Target sequence: MTDYRALADTALEKVLSYASDETGWIFHKNTDGIKLYYRPSPEFNGILYKTDFIFNASPKNVYDFTRDMGLLQKLNNNIEETQILEMMDDLAVTRVVSASQLMGLVSPREFINVISWKEIPEHNAYTVYHNNVEHASYPIVPEFVRGTTYPSGRLLYPVEGEPNKCRVIGFSQSDIKLSPQTLVDKFTPGMIIGHIKKTMKLINTGQLCKA

Starting binder sequence: SDFDDDYDGEMDEEDREDLRMMIRNVEKQLRRMRSKKGGPNPRKYARLQRELRILQVMLEEGVDGDFLAFFFF

Structure prediction before any mutation:
Amino acid sequence: MTDYRALADTALEKVLSYASDETGWIFHKNTDGIKLYYRPSPEFNGILYKTDFIFNASPKNVYDFTRDMGLLQKLNNNIEETQILEMMDDLAVTRVVSASQLMGLVSPREFINVISWKEIPEHNAYTVYHNNVEHASYPIVPEFVRGTTYPSGRLLYPVEGEPNKCRVIGFSQSDIKLSPQTLVDKFTPGMIIGHIKKTMKLINTGQLCKA
Amino acid sequence: SDFDDDYDGEMDEEDREDLRMMIRNVEKQLRRMRSKKGGPNPRKYARLQRELRILQVMLEEGVDGDFLAFFFF
Repeated sequence: MTDYRALADTALEKVLSYASDETGWIFHKNTDGIKLYYRPSPEFNGILYKTDFIFNASPKNVYDFTRDMGLLQKLNNNIEETQILEMMDDLAVTRVVSASQLMGLVSPREFINVISWKEIPEHNAYTVYHNNVEHASYPIVPEFVRGTTYPSGRLLYPVEGEPNKCRVIGFSQSDIKLSPQTLVDKFTPGMIIGHIKKTMKLINTGQLCKA
Repeated sequence: SDFDDDYDGEMDEEDREDLRMMIRNVEKQLRRMRSKKGGPNPRKYARLQRELRILQVMLEEGVDGDFLAFFFF
């Protein structure tokens, strides 16, 4: 039996550790207030990304919609399927499948993750965090390339004096099993920034967080 | 304009030049392997050929902003 709680707790510990590290990050780019940093991943031969940006929505509203799997699929044309495989009060096991890309040269990727969430009352903040897991109903099969999401997550802070804003500190590190790695490293920052911008647009046009 | 979001995910000329550089590097590696006595390592050679084809198709067809975007949380 896979211990989903233990895997989720590991991800939270690492996310909090990454957030407390002031010196380990290399600044990459500030795009329209979205700050992106990176460092070598401690988990695999790839990159751990950090984002720092503000949504025009309260931390509670961000917390609510960031746990919505339907939003992920709405925001990404290359996501073919999302499923919730297990659901508990504070934890879910999710499956995400991409479409094939580049005329079939990039096979569909499949990700199986535990996602968990928590309020942090001492900081008046929220967190959503995730880690890769195995699930007995979805063994690795030739139709998909199994991606690996290493401990990742978001911290959602209030902005002083701005109840309808949320500062988001995000960490992501995934192995999509595509070579060359330099290609992945080249395009991943733009994909991260693009996802954030699409979400900002939905918020700013009232499509996620209606008053 | 708010209706014309500046980020459309298309490659700019810097992206295209970076792809051309990656293509040249892979082509150079393939040429070096072909000239070695005893022939190239077949597994490594096939991997590089696949990488080259991916890079070429990306340059020819372009990619959108959702390219390989499986994950941001």

The target is a StAR-related lipid transfer protein 5-like protein from Enteropneusta, possibly a single domain of it. The 73-residue minibinder sets its helices against target Leu105, Leu183, Lys186 and Phe187, while its phenylalanine-rich tail reaches toward target Phe111, Arg154 and Ile176. All structures and binding effects here are computed, and none is measured. Substituted residues belong to the binder and their contact partners to the target. Each mutant is compared with the template, the best design so far.

## Mutant 1

Asp66 to Arg replaces a residue that bonds to Asn77 and Asn78 and pairs with Lys198; Phe71 to Pro replaces a ring lying against Ser172. The mutant ranks better and becomes the template. The binder shifts, and Arg66 keeps only the backbone hydrogen bond to Asn78. Pro71 meets Val96 and Phe111, and its backbone bonds to Asn76. Proline may stiffen the tail in a useful shape, although neither substitution is tested alone.

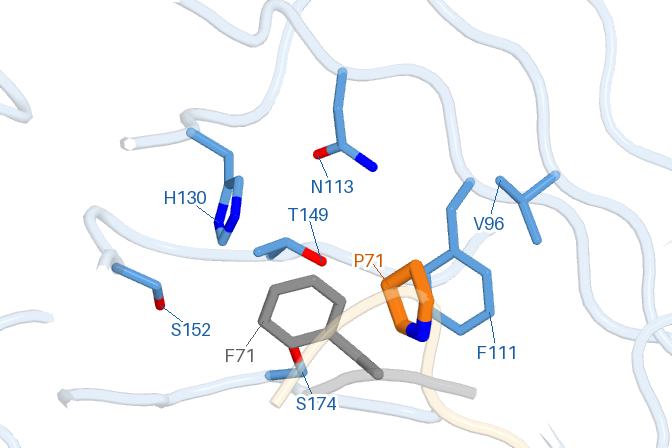
Phe71 to Pro near target Val96 and Phe111, with the old side chain gray, the new one orange and target residues blue. Each close-up shows one of several predicted models, with close polar atoms joined by dashes; the text counts only contacts that most of the models share.

## Mutant 2

The substitutions are Glu51 to Ile, Leu68 to Val and Ala69 to Leu. Glu51 rests on Ser179 and Pro180, Leu68 on Phe187, and Ala69 only grazes the target. The combination is predicted to be severely damaging. Leu69 reaches Ile176 and Met191, but Ile51 loses Ser179 and Val68 leaves Phe187. The binder moves and tail hydrogen bonds rearrange, possibly to accommodate the larger Leu69.

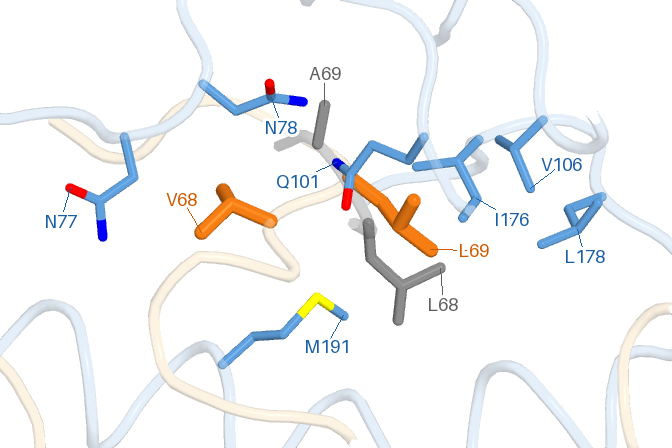
Leu68 to Val and Ala69 to Leu near target Asn78, Gln101, Ile176 and Met191.

## Mutant 3

Asp2 to Phe alters a residue without lasting contacts, Arg50 to Ile one that hydrogen-bonds to the Leu105 backbone, and Leu55 to Lys one touching Pro180 and Leu183. The mutant ranks far worse. Phe2 finds no partner, Ile50 cannot supply the hydrogen bond, and Lys55 retains only Leu183. A charge beside this nonpolar patch is probably costly.

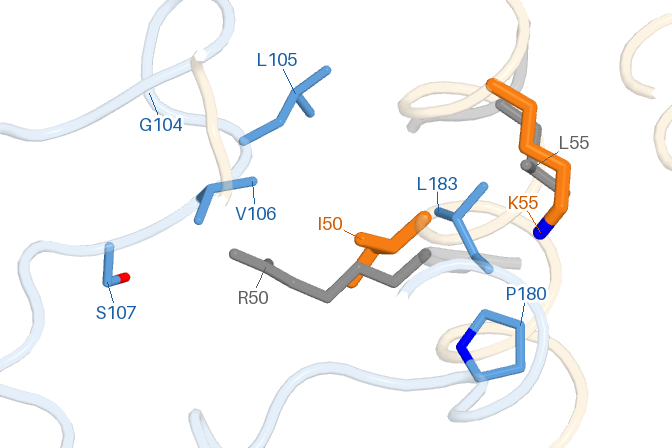
Leu55 to Lys and Arg50 to Ile near target Leu105, Pro180 and Leu183.

## Mutant 4

Arg53, which brushes Leu105, changes to Phe, and Asp64, which lies on Phe187, changes to Asn. Binding is predicted to weaken. Phe53 sits more fully on Leu105 and Asn64 keeps Phe187, so the contacts do not explain the decline.

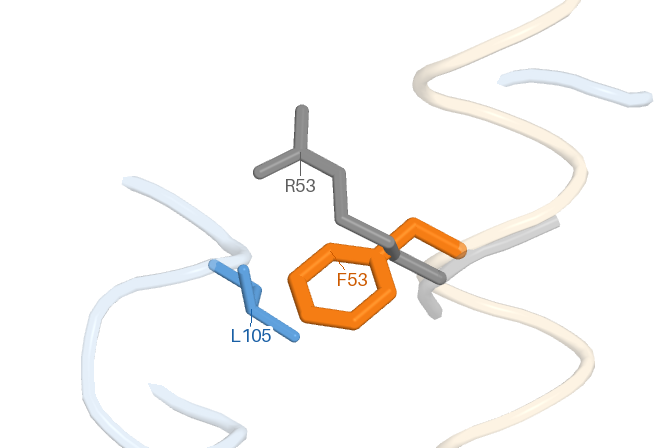
Arg53 to Phe beside target Leu105.

## Mutant 5

Asp8 to Ser, Glu51 to Arg and Asp64 to Tyr remove three acids. The first has no stable partner, the second touches Ser179 and Pro180, and the third Phe187. Predicted binding weakens sharply. Ser8 reaches Gly194 and Lys198, and Tyr64 adds Gly190, but Arg51 loses Ser179. The binder also shifts, pulling its Asp15 and Met22 from target contacts that may matter more than those gained.

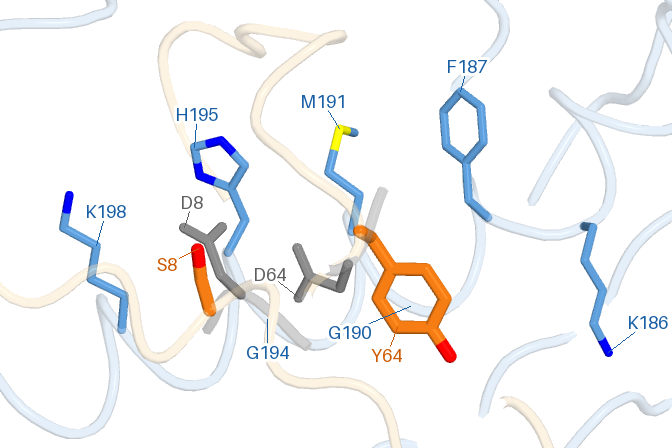
Asp64 to Tyr and Asp8 to Ser near target Phe187, Gly190 and Lys198, with the old binder superimposed on the new pose.

## Mutant 6

This mutant combines Glu51 to Leu, Arg53 to Tyr and Phe72 to Tyr. The old residues contact Ser179 and Pro180, Leu105 (faintly), and Asn113 and His130, respectively. It ranks much worse. Tyr53 covers Leu105, and Tyr72 adds packing and a hydrogen bond to Thr94. However, Leu51 loses Ser179 and binder Phe67 loses its bond to Asn78, which may outweigh those gains.

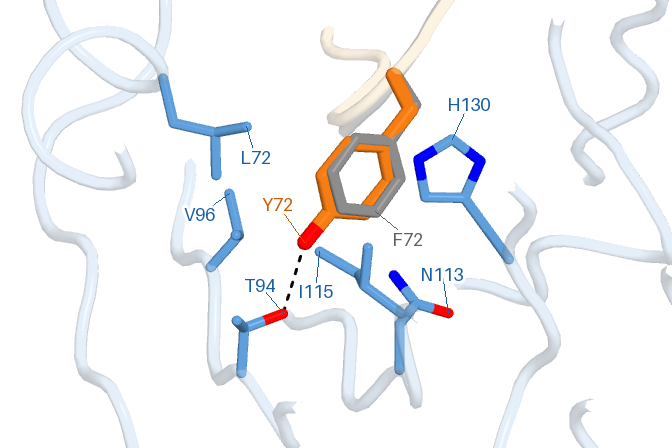
Phe72 to Tyr among target Thr94, Asn113, Ile115 and His130.

## Mutant 7

Met22 to Leu affects contacts with Thr182, Leu183 and Lys186; Leu68 to Gly affects Phe187; and Phe72 to Lys affects Asn113 and His130. Together they are predicted to be highly damaging. Leu22 and Lys72 scarcely reach the target, Gly68 has no side chain to offer Phe187, and the binder moves. Lost nonpolar packing and a looser tail are plausible causes.

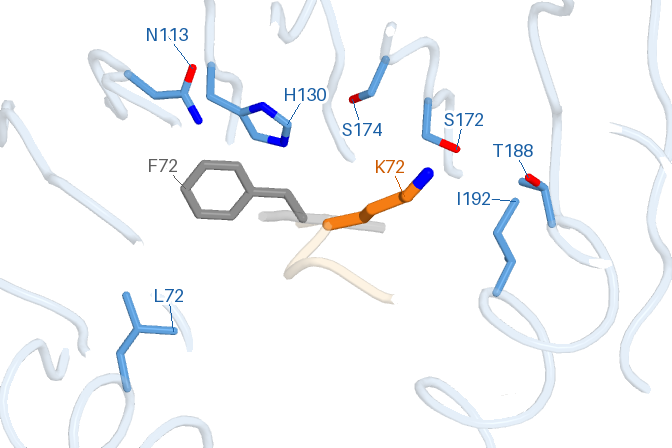
Phe72 to Lys with target Asn113, His130, Thr188 and Ile192.

## Mutant 8

Asp8, which has no persistent contact, becomes Tyr, and Asp15, which forms a salt bridge with Lys186, becomes Glu. The pair ranks worse. Tyr8 finds Met191, while Glu15 touches Lys186 and Phe187 without the salt bridge. The longer acid may position its charge less well.

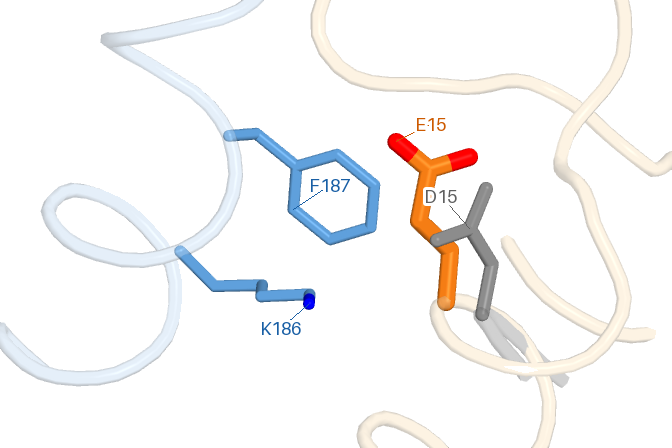
Asp15 to Glu beside target Lys186 and Phe187.

## Mutant 9

Leu55 to Val, Gly65 to Ile and Phe73 to Val introduce branched side chains. Leu55 touches Pro180 and Leu183, Gly65 skims Phe187 and Met191, and Phe73 lies against Met191, Ile192 and His195. A large loss of binding is predicted. Val55 keeps only Leu183, and Val73 only Ile192 and its backbone bond to Arg154. Both valines seem too short, and Ile65, now on Leu178, may distort the tail.

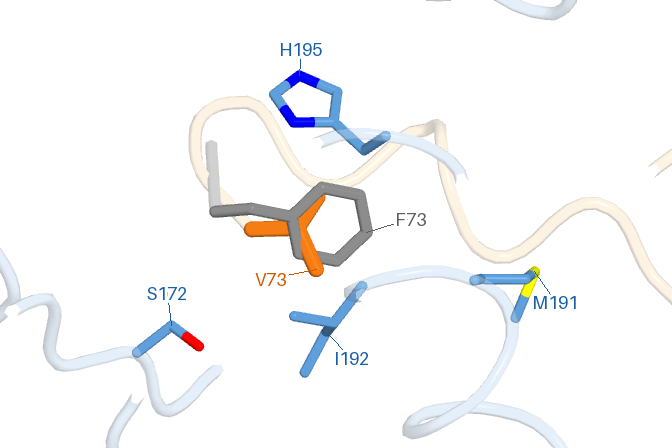
Phe73 to Val near target Met191, Ile192 and His195.

## Mutant 10

Tyr7 to Thr, Arg50 to His and Val63 to Pro are made together. Tyr7 has no firm contact, Arg50 bonds to the Leu105 backbone, and Val63 grazes Leu102. The result ranks worse. His50 preserves the bond, and Thr7 and Pro63 have no lasting partners. The binder shifts and its Phe67 loses Asn78, Gln101 and Val106, perhaps because proline redirects the loop.

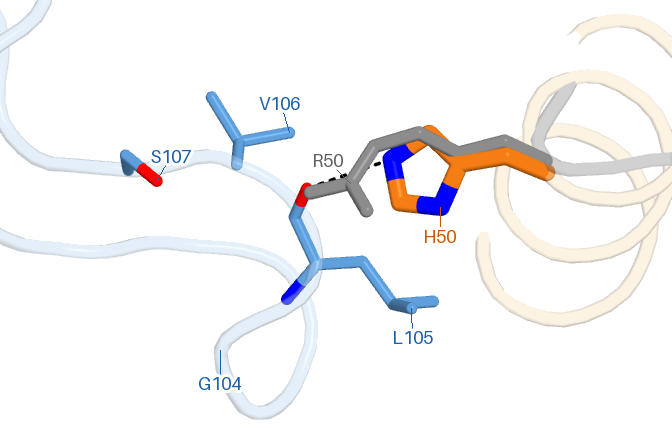
Arg50 to His beside target Leu105 and Val106.

## Mutant 11

Tyr7 to Thr, at a position free of stable contacts, accompanies Phe72 to Lys, which removes the ring from Asn113 and His130. This is predicted to weaken binding. Thr7 stays unengaged, and Lys72 turns toward Met191 and His195. Binder residues 67 and 68 lose their backbone bonds to Asn78, suggesting that the charge unsettles the tail.

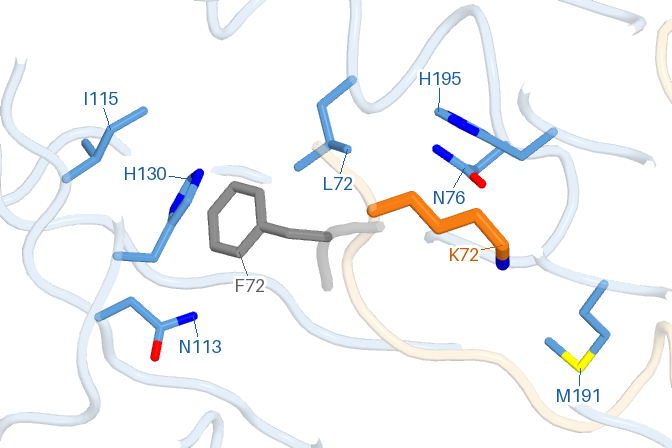
Phe72 to Lys with target Asn113, His130, Met191 and His195.

## Mutant 12

Asp15 to Trp replaces a salt-bridge partner of Lys186, and Arg66 to Leu a residue whose backbone bonds to Asn78. The predicted effect is strongly damaging. Trp15 lies on Phe187 and Gly190, while Leu66 makes only glancing contact. In the shifted complex, binder Asp18 also leaves Lys186, and losing both charge pairs probably contributes.

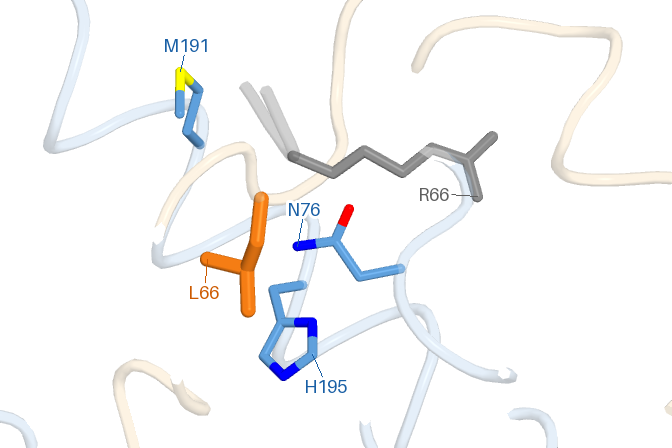
Arg66 to Leu near target Asn76, Met191 and His195, with the old binder superimposed on the new pose.

## Mutant 13

The substitutions are Phe3 to Glu, Val57 to Thr and Pro71 to Phe. Phe3 brushes Asn77 and Lys198, Val57 touches Leu105, and Pro71 meets Asn76, Val96 and Phe111. The mutant ranks worse. Glu3 has no partner and Thr57 adds Leu102, but the restored Phe71 hardly engages the target as the binder shifts. This supports, without isolating, a benefit from proline.

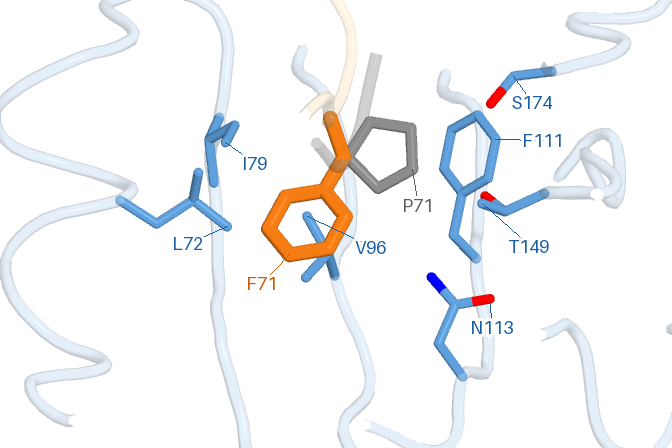
Pro71 to Phe near target Val96, Phe111 and Ser174.

## Mutant 14

Asp18 to Gln and Met22 to Asn alter neighbors of Lys186, the latter also touching Thr182 and Leu183. Gly65 to Leu adds bulk where glycine skims Phe187 and Met191. The mutant ranks far worse. Its placement is too uncertain to assign contacts, although removing both a charge pair and nonpolar packing could be responsible.

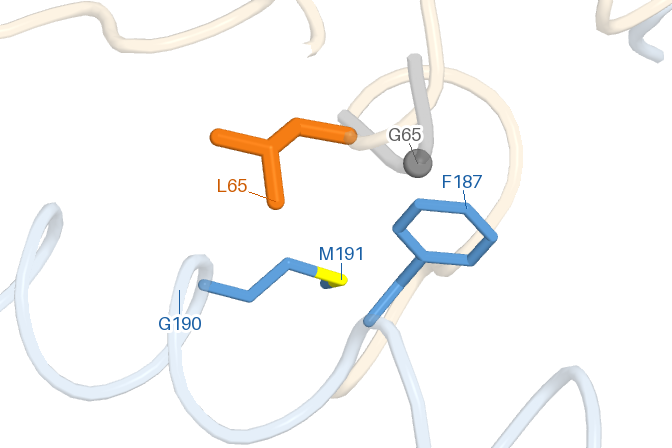
Gly65 to Leu near target Phe187, Gly190 and Met191.

## Mutant 15

Met22 to Thr shortens the residue on Thr182, Leu183 and Lys186, and Phe72 to Ser the one on Asn113 and His130. Binding is predicted to weaken greatly. Thr22 disengages, Ser72 keeps only His130, and the tail loses bonds to Asn76 and Asn78. As with Leu and Asn at position 22, the loss of methionine's reach is a likely factor.

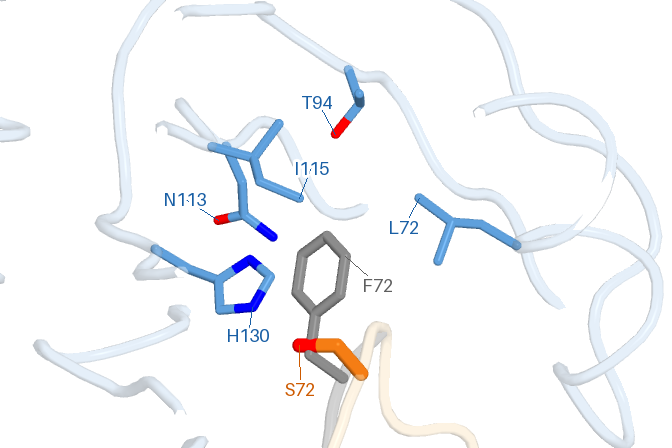
Phe72 to Ser near target Asn113 and His130.

## Mutant 16

Glu51 to Thr, Met58 to Val and Val63 to Met replace residues on Ser179 and Pro180, on Leu183 and Phe187, and loosely on Leu102, respectively. The set is predicted to be damaging. Met63 gains Phe187 and Met191, but this apparently fails to compensate for Thr51 and Val58 falling almost out of reach of their partners.

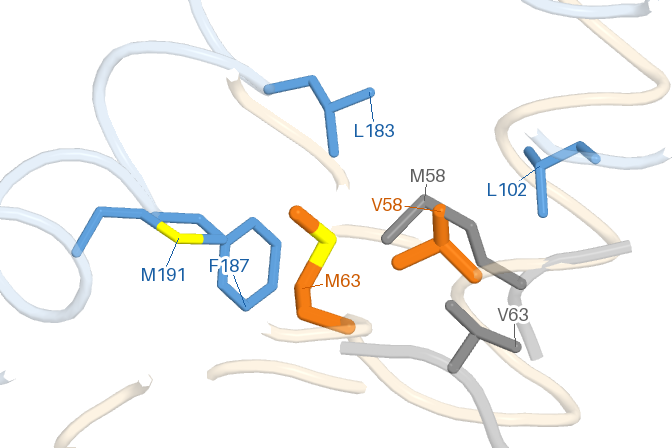
Met58 to Val and Val63 to Met near target Leu183, Phe187 and Met191.

## Mutant 17

Met33 to Val lies away from the interface, Val57 to Ser alters a contact with Leu105, and Phe67 to Ile replaces a ring among Gln101, Leu102, Val106 and Leu178. The combination is predicted to be advantageous and becomes the template. Val33 remains unengaged, Ser57 meets Leu102, and Ile67 keeps Gln101 and Leu102. Binder Leu68 gains Ile176 and binder Asp15 gains Phe187. Smaller side chains may allow closer seating, but no single substitution can be credited.

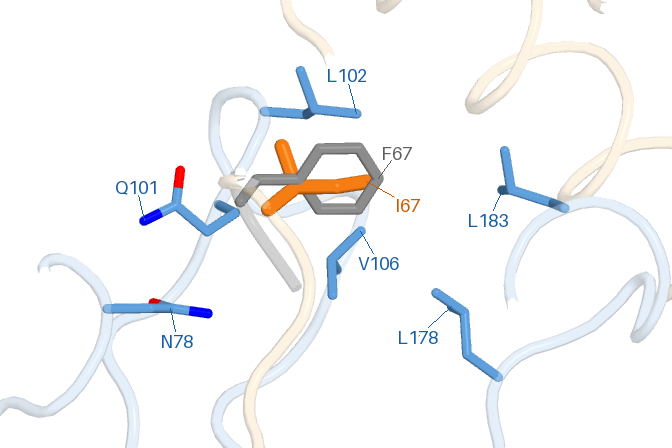
Phe67 to Ile near target Gln101, Leu102, Val106 and Leu178.

## Mutant 18

Arg47, which grazes Ser179, changes to Lys, and Phe72, now against Asn113, Ile115 and His130, changes to Gln. The pair is predicted to be tolerated, ranking about level, and the template is retained. Lys47 remains peripheral and Gln72 keeps only His130, so a ring appears dispensable here in this template.

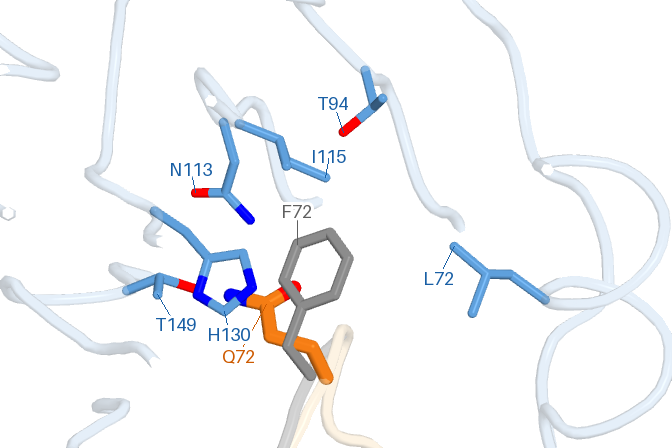
Phe72 to Gln near target Asn113, Ile115 and His130.

## Final design

The best design is mutant 17, carrying Met33 to Val, Val57 to Ser, Asp66 to Arg, Phe67 to Ile and Phe71 to Pro. It ranks far better than the start, and its interface is predicted with confidence.

Final binder sequence: SDFDDDYDGEMDEEDREDLRMMIRNVEKQLRRVRSKKGGPNPRKYARLQRELRILQSMLEEGVDGRILAFPFF

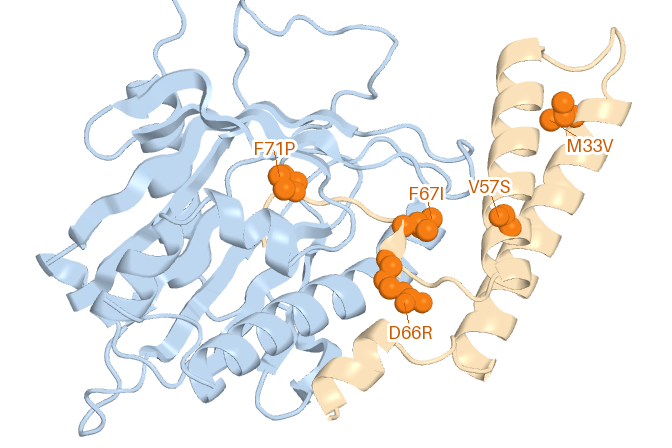
The final complex, with the target pale blue, the binder pale orange and side chains that differ from the start as orange spheres.

Because every mutant combines substitutions, preferences at single positions are inferences. On the binder's helices, the predictions favor short acids at 15 and 18 for target Lys186, long nonpolar side chains at 22, 55 and 58 around target Leu183 and Phe187, and Glu51 against target Ser179. In the tail, they favor Leu68 on target Ile176 and Phe187, Pro71 on target Val96 and Phe111, and Phe73 against target Met191, Ile192 and His195, with backbone hydrogen bonds to target Asn76, Asn78 and Arg154. Smaller residues at binder positions 57 and 67 suit target Leu102, and position 72 accepts Phe or Gln.

The predictions disfavor mutants that shorten the nonpolar anchors, break the salt bridges to target Lys186, enlarge binder Gly65 or put Lys at binder position 55 or 72. Added contacts from bulky residues generally do not make up for disturbing the existing interface.